# Interface edits in a nanobody against a RelE/StbE family toxin

Target, a RelE/StbE family addiction module toxin from Hyphomicrobiales: MWTIRVEKRALKDISRLQRSDQRRILDFLENRLAQRDNPRELGEALTGPLAGLWKYRVGSFRILTRIDDSAIAIWVVQVGDRREVYR

Starting binder, a nanobody (VHH): EVQLVESGGGLVQPGRSLTLSCAASGFTVSTSVLGWYRQAPGKQRELVAAISRAITEYADSVKGRFTISRDNAKNSIYLQMNSLRPEDTALYYCARADGFFSPGDFKYWGQGTQVTVSS

This is the structural model for those sequences.
């Protein structure tokens, strides 16, 4: 249903991960997030300087996204360990 | 055996269109991470477009002009190339990743199909 787009920063973030973590993240994006009628239900809206972004959990990793309803697209903007996301 | 066979390249004038095809065998495209790369003479290979079940990505230089697509019944992917420019001249490769979309993740490659955009 939804198209997933991956920004250059997030692609670099994912490329540093072990293959099994990459697969786990890809599975979440394609088989859970993209399939949801309302992808916001799986995540948390961020506030403050990050207002407008949505955060998702996959194991110890956090995925930050921007949702474009008009294009039916979810942009993955950052991926990292929960202690490193927001830096 | 994993095989990828490209077709559809040729000589075209600037502003025209081409559709490249990549027929896959030995695996199912619908559950795979696939991409189109290109290599111009004297340059490094660069990702042009990538597709998986829910993800599509494009190089900035081709956004709005090229479209990647998949036909699961034919186990194939395509690259629709519109508004072609001389700078798009390259050998175009179909590739399959063994991970995500990073250059190091693409392990299986076709032989390539030449696209030449010239007056």
């Amino acid at each position: 249903m939804w198209t997933i787009r991956v920004e250059k920063r997030a692609l670099k973030d994912i490329s540093r991960l072990q293959r099994s973590d990459q697969r786990r993240i890809l599975d979440f994006l394609e088989n859970r997030l993209a399939q949801r009628d309302n992808p916001r239900e799986l995540g948390e809206a961020l506030t403050g300087p990050l207002a407008g972004l949505w955060k998702y959990r996959v194991g110890s990793f956090r995925i930050l996204t921007r949702i474009d309803d008009s294009a039916i697209a979810i942009w993955v903007v950052q991926v990292g360990d929960r202690r490193e996301v927001y830096r | 055996e994993v095989q990828l066979v490209e077709s559809g390249g040729g000589l075209v004038q600037p502003g025209r269109s081409l559709t490249l095809s990549c027929a896959a065998s030995g695996f199912t495209v619908s559950t795979s991470v696939l991409g189109w790369y290109r290599q111009a003479p004297g340059k490094q290979r660069e990702l042009v477009a990538a597709i998986s079940r829910a993800i599509t990505e494009y190089a900035d230089s081709v956004k709005g002009r090229f479209t990647i697509s998949r036909d699961n019944a034919k186990n194939s992917i395509y690259l629709q190339m519109n508004s072609l420019r001389p700078e798009d001249t390259a050998l175009y490769y179909c590739a399959r990743a063994d991970g995500f979309f990073s250059p190091g993740d693409f392990k299986y490659w076709g032989q390539g199909t030449q696209v030449t955009v010239s007056s």

The modelled site comprised the target's N-terminal segment, including a strand from T3 to V6, and helical residues between K8 and Q35. All structures and binding effects described here came from computation rather than measurement.

Numbering is sequential along each chain and follows no antibody scheme. Below, residues belong to the binder unless assigned to the target. Each trial was built on and compared with the template, the best design up to that point.

## Trial 1: R53T

Introducing R53T in CDR2 was predicted to lower binding. A long, positive side chain became a short, neutral one, but neither design could be placed reliably on the target, so contacts could not explain the loss. R53 was kept.

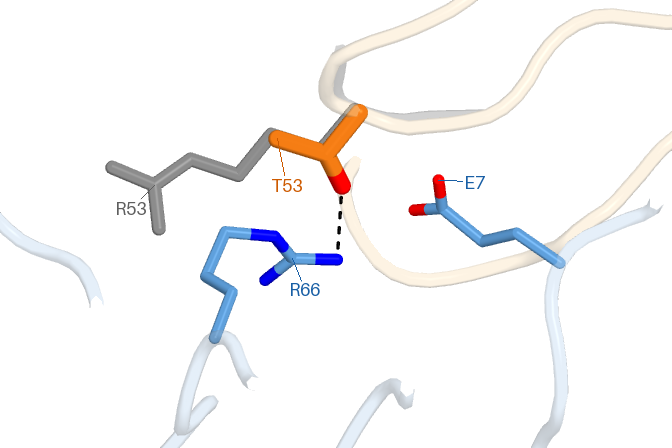
R53T near target E7 and R66, with the old binder laid onto the new pose, the old side chain gray, the new one orange and target residues blue. In every panel, a dashed line is a polar contact in that particular model; a bond that most other predictions lack is treated as absent in the text.

## Trial 2: A54S

With A54S, the modelled association seemed to deteriorate. The edit added a hydroxyl to a small CDR2 side chain, whose partners remained uncertain in both designs. A54 stayed.

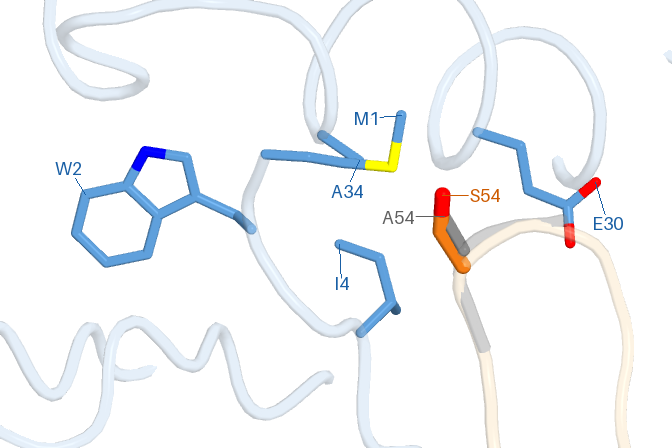
A54S with target M1, W2, I4, E30 and A34.

## Trial 3: S102V

After S102V in CDR3, the predicted strength of the complex stayed about the same. Exchanging a polar side chain for a hydrophobic one left the binding mode unresolved, and the template was unchanged.

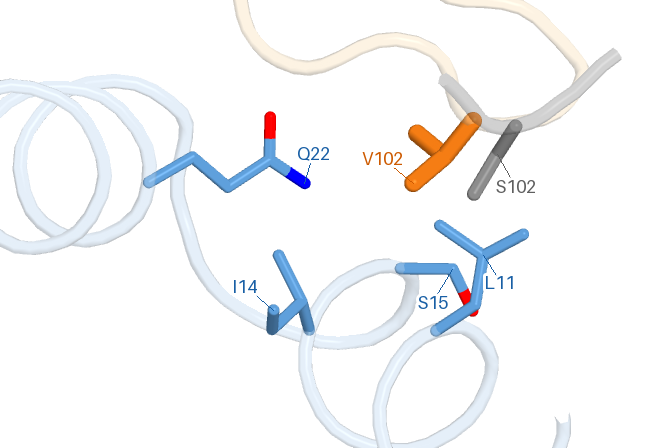
S102V with target L11, I14, S15 and Q22.

## Trial 4: S52I

For S52I in CDR2, the direction of computed binding was downward. Isoleucine added branched, nonpolar bulk, but no dependable pose showed where it went. The edit was dropped.

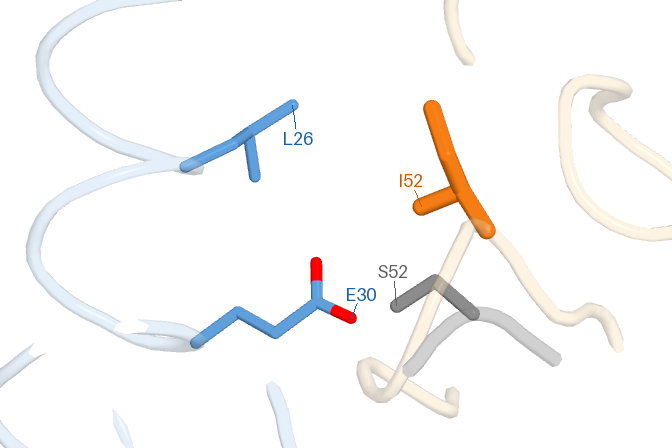
S52I with target L26 and E30.

## Trial 5: S52E

S52E likely made the nanobody a looser binder, according to the prediction. Its placement was again uncertain. A charged and a nonpolar replacement had now both done worse than the smaller serine, hinting that size mattered. The starting design remained the template.

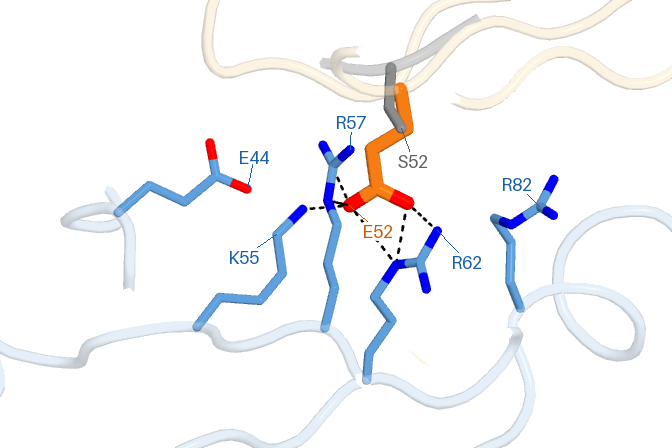
S52E near target E44, K55, R57, R62 and R82, with the old binder laid onto the new pose.

## Trial 6: S52G

Introducing S52G was predicted to raise binding greatly. The binder now adopted a well-defined pose, although G52 itself only grazed target E30. The benefit was probably indirect: glycine takes little room and permits unusual backbone angles, which may have helped the backbone of residues 53 to 55 hydrogen-bond to target E30. This variant became the template.

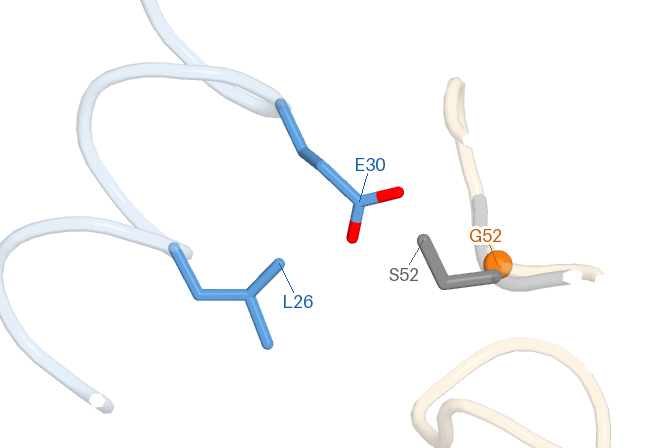
S52G with target L26 and E30.

## Trial 7: G52S/E57V/D105N

With G52S/E57V/D105N, the modelled association seemed to worsen. The restored S52 hydrogen-bonded to target E30, while the I55 backbone lost its bond to that residue. E57 had packed and formed a salt bridge with target R5 and bonded to the target V6 backbone, whereas valine merely rested against target V6. In CDR3, D105N turned a salt bridge with target R19 into a hydrogen bond.

Other contacts shifted too, including a T56 backbone bond that moved from target R5 to V6. The loss could not be assigned to any single edit, and none was kept.

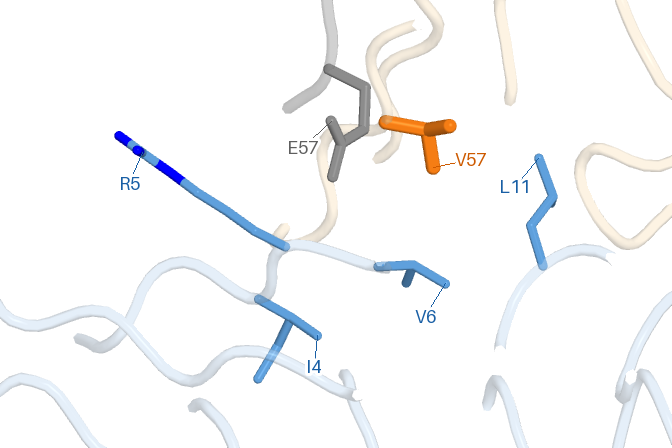
E57V with target I4, R5, V6 and L11.

## Trial 8: R53Y/A54W/F100V

Owing to R53Y/A54W/F100V, the predicted complex weakened sharply. In the template, R53 and A54 held target E30 through packing and backbone hydrogen bonds, R53 bonded to target N31, and A54 paired with the target I4 backbone. F100, in CDR3, lay against target I14, Q22, I25, L26 and L29.

The variant had no reliable pose. Aromatic bulk in CDR2 and lost bulk in CDR3 were both plausible causes, and all the edits were discarded.

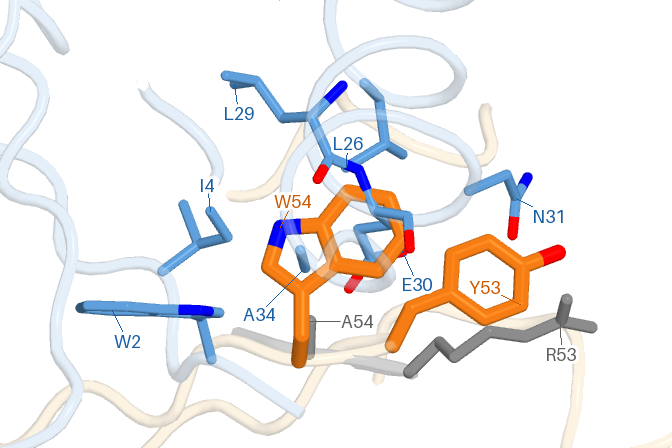
R53Y and A54W near target W2, I4, E30 and N31, with the variant laid onto the earlier design's pose.

## Trial 9: T56I/S102V/D105N

For T56I/S102V/D105N, computed binding moved upward. In CDR2, I56 retained threonine's backbone bond to target R5, packed against target T3 and added a backbone-to-backbone bond with target I4, as neighbouring strands do. V102 settled against target L11 and S15, which serine had only brushed. N105 traded the salt bridge with target R19 for packing on that residue and hydrogen bonds to target R19 and Q22.

Better strand pairing and nonpolar coverage may both have helped, but no edit could be credited alone. All three entered the template.

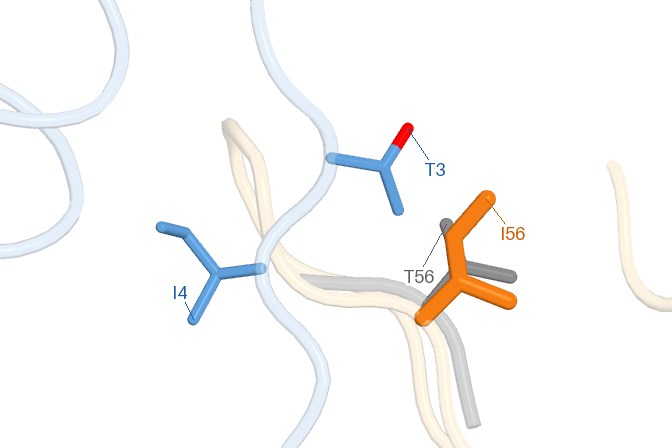
T56I with target T3 and I4.

## Trial 10: E57V

E57V likely made the design a looser binder in the model. Glutamate's packing and salt bridge with target R5, and its bond to the target V6 backbone, gave way to nonpolar contact with target V6. The I56 backbone also lost its bond to target R5. Valine apparently could not make up for these polar links along the strand, so E57 stayed.

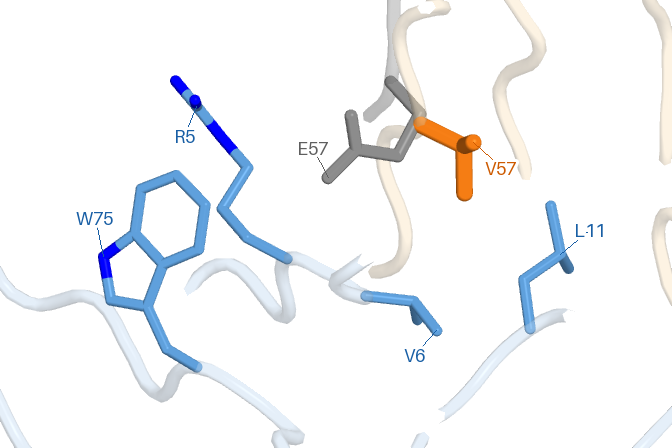
E57V with target R5, V6, L11 and W75.

## Trial 11: I55L/G99Y/N105S

Introducing I55L/G99Y/N105S was predicted to lower binding greatly. L55 preserved isoleucine's contacts with target I4 and E30. In CDR3, Y99 leaned on target R23, where glycine had skimmed target R23 and L26. S105 gave up asparagine's contacts with target R19 and Q22, and F100 lost touch with target L29. Replacing the glycine next to F100 may have distorted the loop, although this was not isolated. The template was retained.

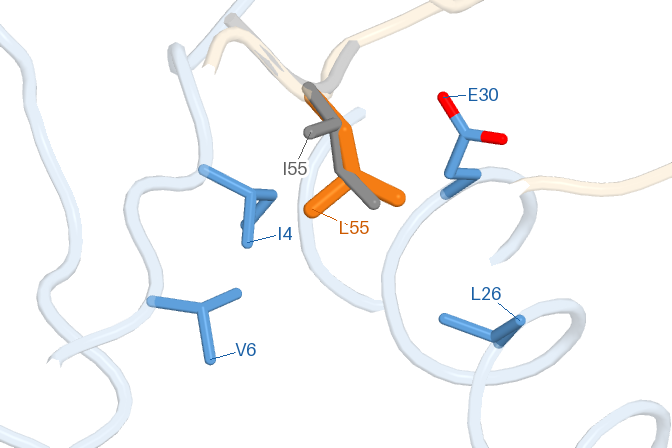
I55L with target I4, V6, L26 and E30.

## Trial 12: G52R/I55F/V102L

With G52R/I55F/V102L, the modelled association seemed to deteriorate severely. In the template, G52 sat beside target E30, I55 against target I4 and E30, and V102 against target L11 and S15. Every replacement was larger, and the variant could not be placed with confidence. Crowding at position 52 would fit the earlier single edits, but the other changes may have contributed. None was kept.

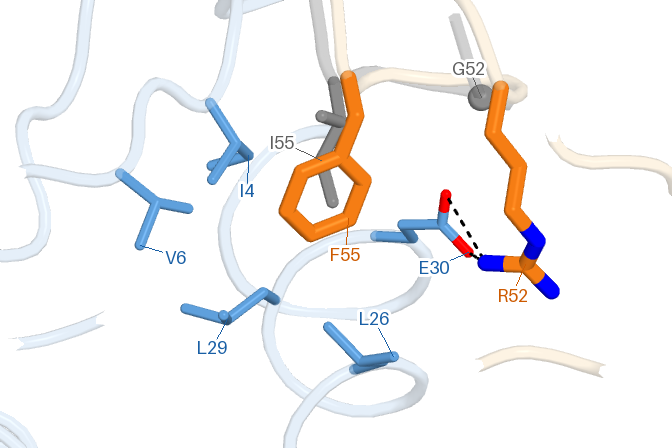
G52R and I55F with target I4, V6, L26, L29 and E30.

## Trial 13: F100N

Owing to F100N, the predicted complex became far weaker. Phenylalanine had spanned target V6, L11, I14, L26 and L29, whereas asparagine reached only target L26. F101 also lost contact with target V6, and N105 its bond to target Q22. A small polar amide was presumably a poor cover for this hydrophobic patch, and F100 was kept.

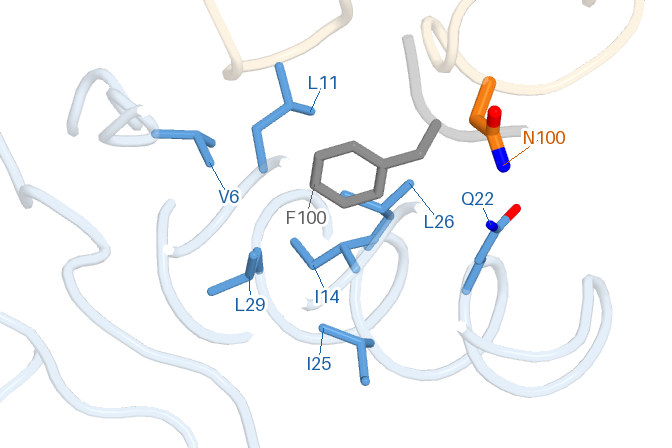
F100N with target V6, L11, I14, Q22, I25, L26 and L29.

## Trial 14: D98N

For D98N in CDR3, computed binding showed no clear movement. A salt bridge with target R19 was replaced by a glancing contact with target R23. The charge pair therefore seemed to contribute little, as is common when water competes for both partners. D98 remained.

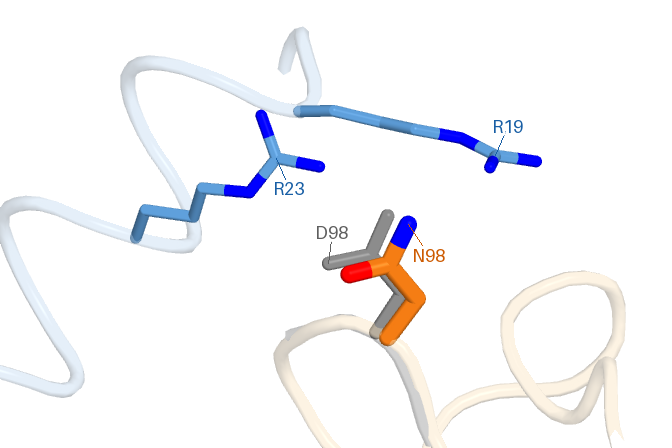
D98N with target R19 and R23.

## Trial 15: F101P

F101P likely made the design a tighter binder, as modelled. The contacts did not explain this: phenylalanine had packed against target V6 and L11, proline scarcely reached target L11, and E57 lost its salt bridge with target R5. Proline may have stiffened CDR3 in a suitable shape, and framework K63 no longer lay near the like charge of target R5. The edit was carried forward.

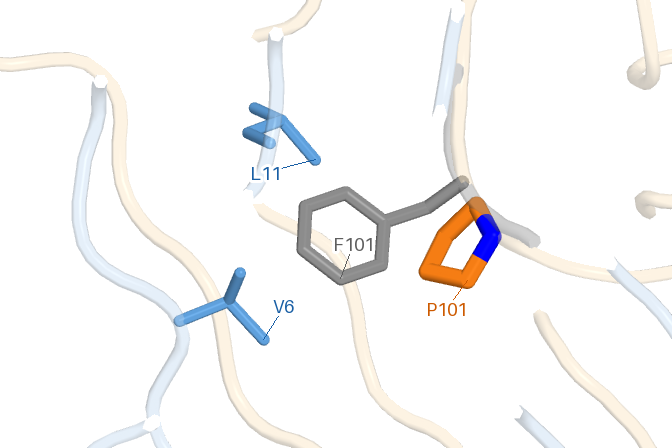
F101P with target V6 and L11.

## Trial 16: N105S

Introducing N105S was predicted to leave binding essentially intact. Serine lost asparagine's hydrogen bonds to target R19 and Q22 and made only marginal contact with the arginine, suggesting that these bonds were dispensable here. The template kept N105.

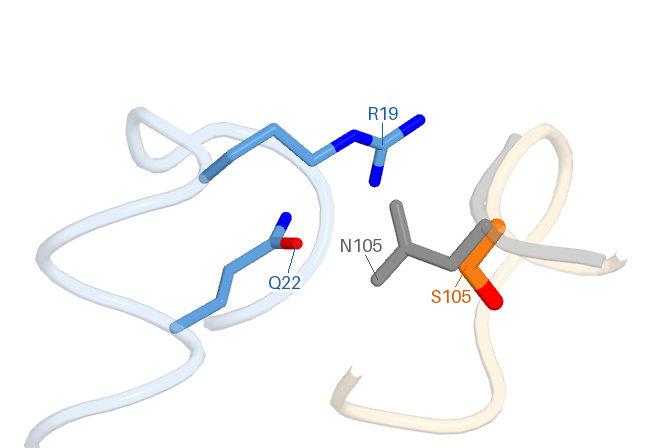
N105S with target R19 and Q22.

## Trial 17: F100I

With F100I, the modelled association seemed to decline steeply. Isoleucine retained contact with target I14 and L26 and picked up target Q22, but no longer reached target V6 or L29. Hydrophobicity alone thus appeared insufficient without the length and flat face of a ring. The edit was rejected.

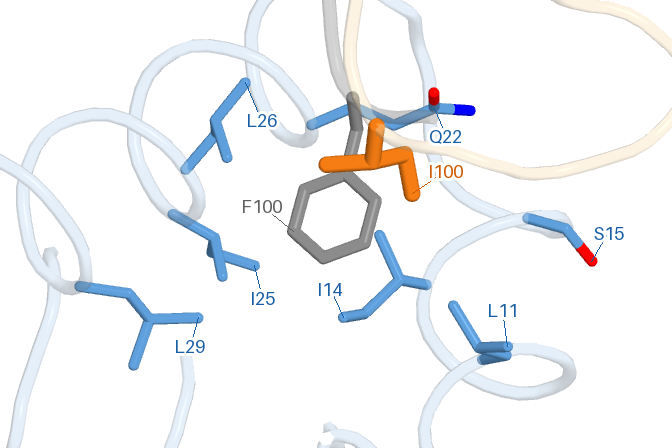
F100I with target L11, I14, S15, Q22, I25, L26 and L29.

## Trial 18: F100Y

After F100Y, the predicted complex stayed about as strong as before. Tyrosine packed against target I14 and L26 while losing target V6 and L29, and Y58 gained contact with target R5. Because isoleucine had lost the same partners at far greater cost, aromatic shape may have mattered more than any particular contact. F100 remained.

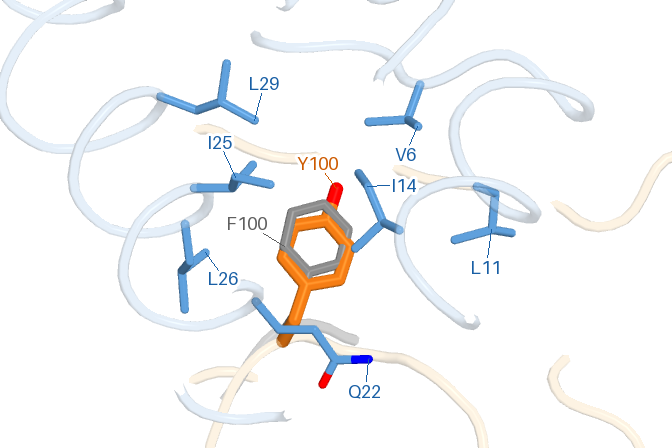
F100Y with target V6, L11, I14, Q22, I25, L26 and L29.

## Trial 19: N105E

For N105E, the direction of computed binding was downward. Hydrogen bonds to target R19 and Q22 were replaced by packing and a salt bridge with target R19, while K63 again approached target R5. Since serine had shed those bonds harmlessly, the cost may have come from ordering and desolvating a longer, charged side chain, or from the renewed repulsion. N105 was kept.

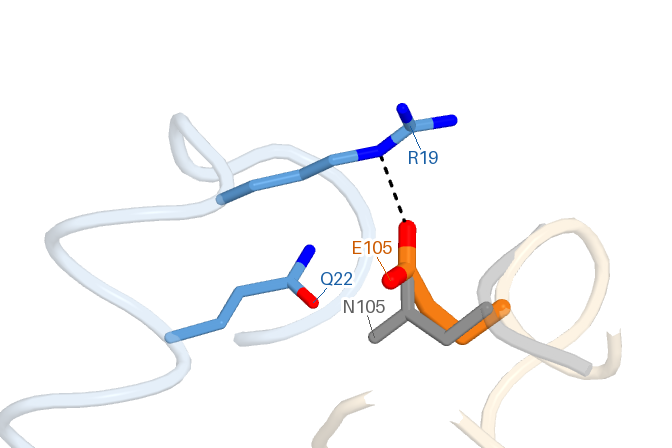
N105E with target R19 and Q22.

## S52G/T56I/F101P/S102V/D105N

The best design overall came from trial 15. It had a confidently modelled interface and was predicted to bind far better than the start.

Final sequence: EVQLVESGGGLVQPGRSLTLSCAASGFTVSTSVLGWYRQAPGKQRELVAAIGRAIIEYADSVKGRFTISRDNAKNSIYLQMNSLRPEDTALYYCARADGFPVPGNFKYWGQGTQVTVSS

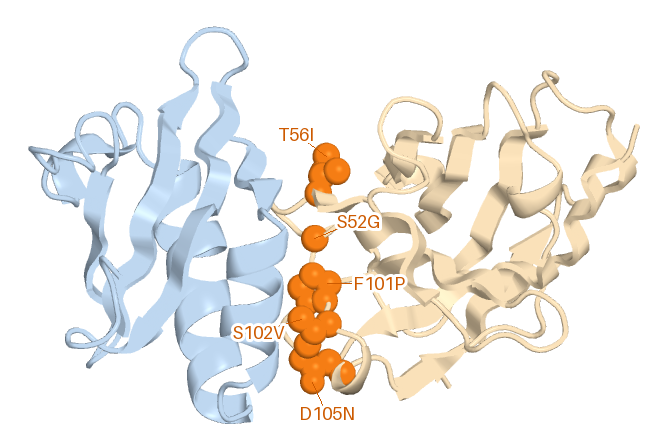
The whole final complex, with the target pale blue, the binder pale orange and side chains that differ from the start as orange spheres.

## What the predictions favored

The predictions favored a CDR2 that met the target largely through its backbone. Residues 53 to 55 hydrogen-bonded to target E30, while A54 and I56 paired with target I4. The preferred side chains were glycine at 52, arginine at 53 reaching target N31, and alanine at 54, with isoleucines at 55 and 56 packing along the strand. Glutamate outperformed valine at 57, although its salt bridge was absent from the final model. Framework D60 paired with target K8 but was never varied.

In CDR3, the predictions called for an aromatic residue at 100, phenylalanine or tyrosine, on the hydrophobic patch around target I14 and L26. Proline was favored at 101. Valine at 102 covered target L11 and S15, although, like I56, it improved the design only as part of a combined change. Polar contacts near target R19 mattered less, with asparagine tolerated at 98 and serine at 105. The computed results argued against bulk at 52, small polar or aliphatic replacements at 100, and glutamate at 105, even though it offered a salt bridge.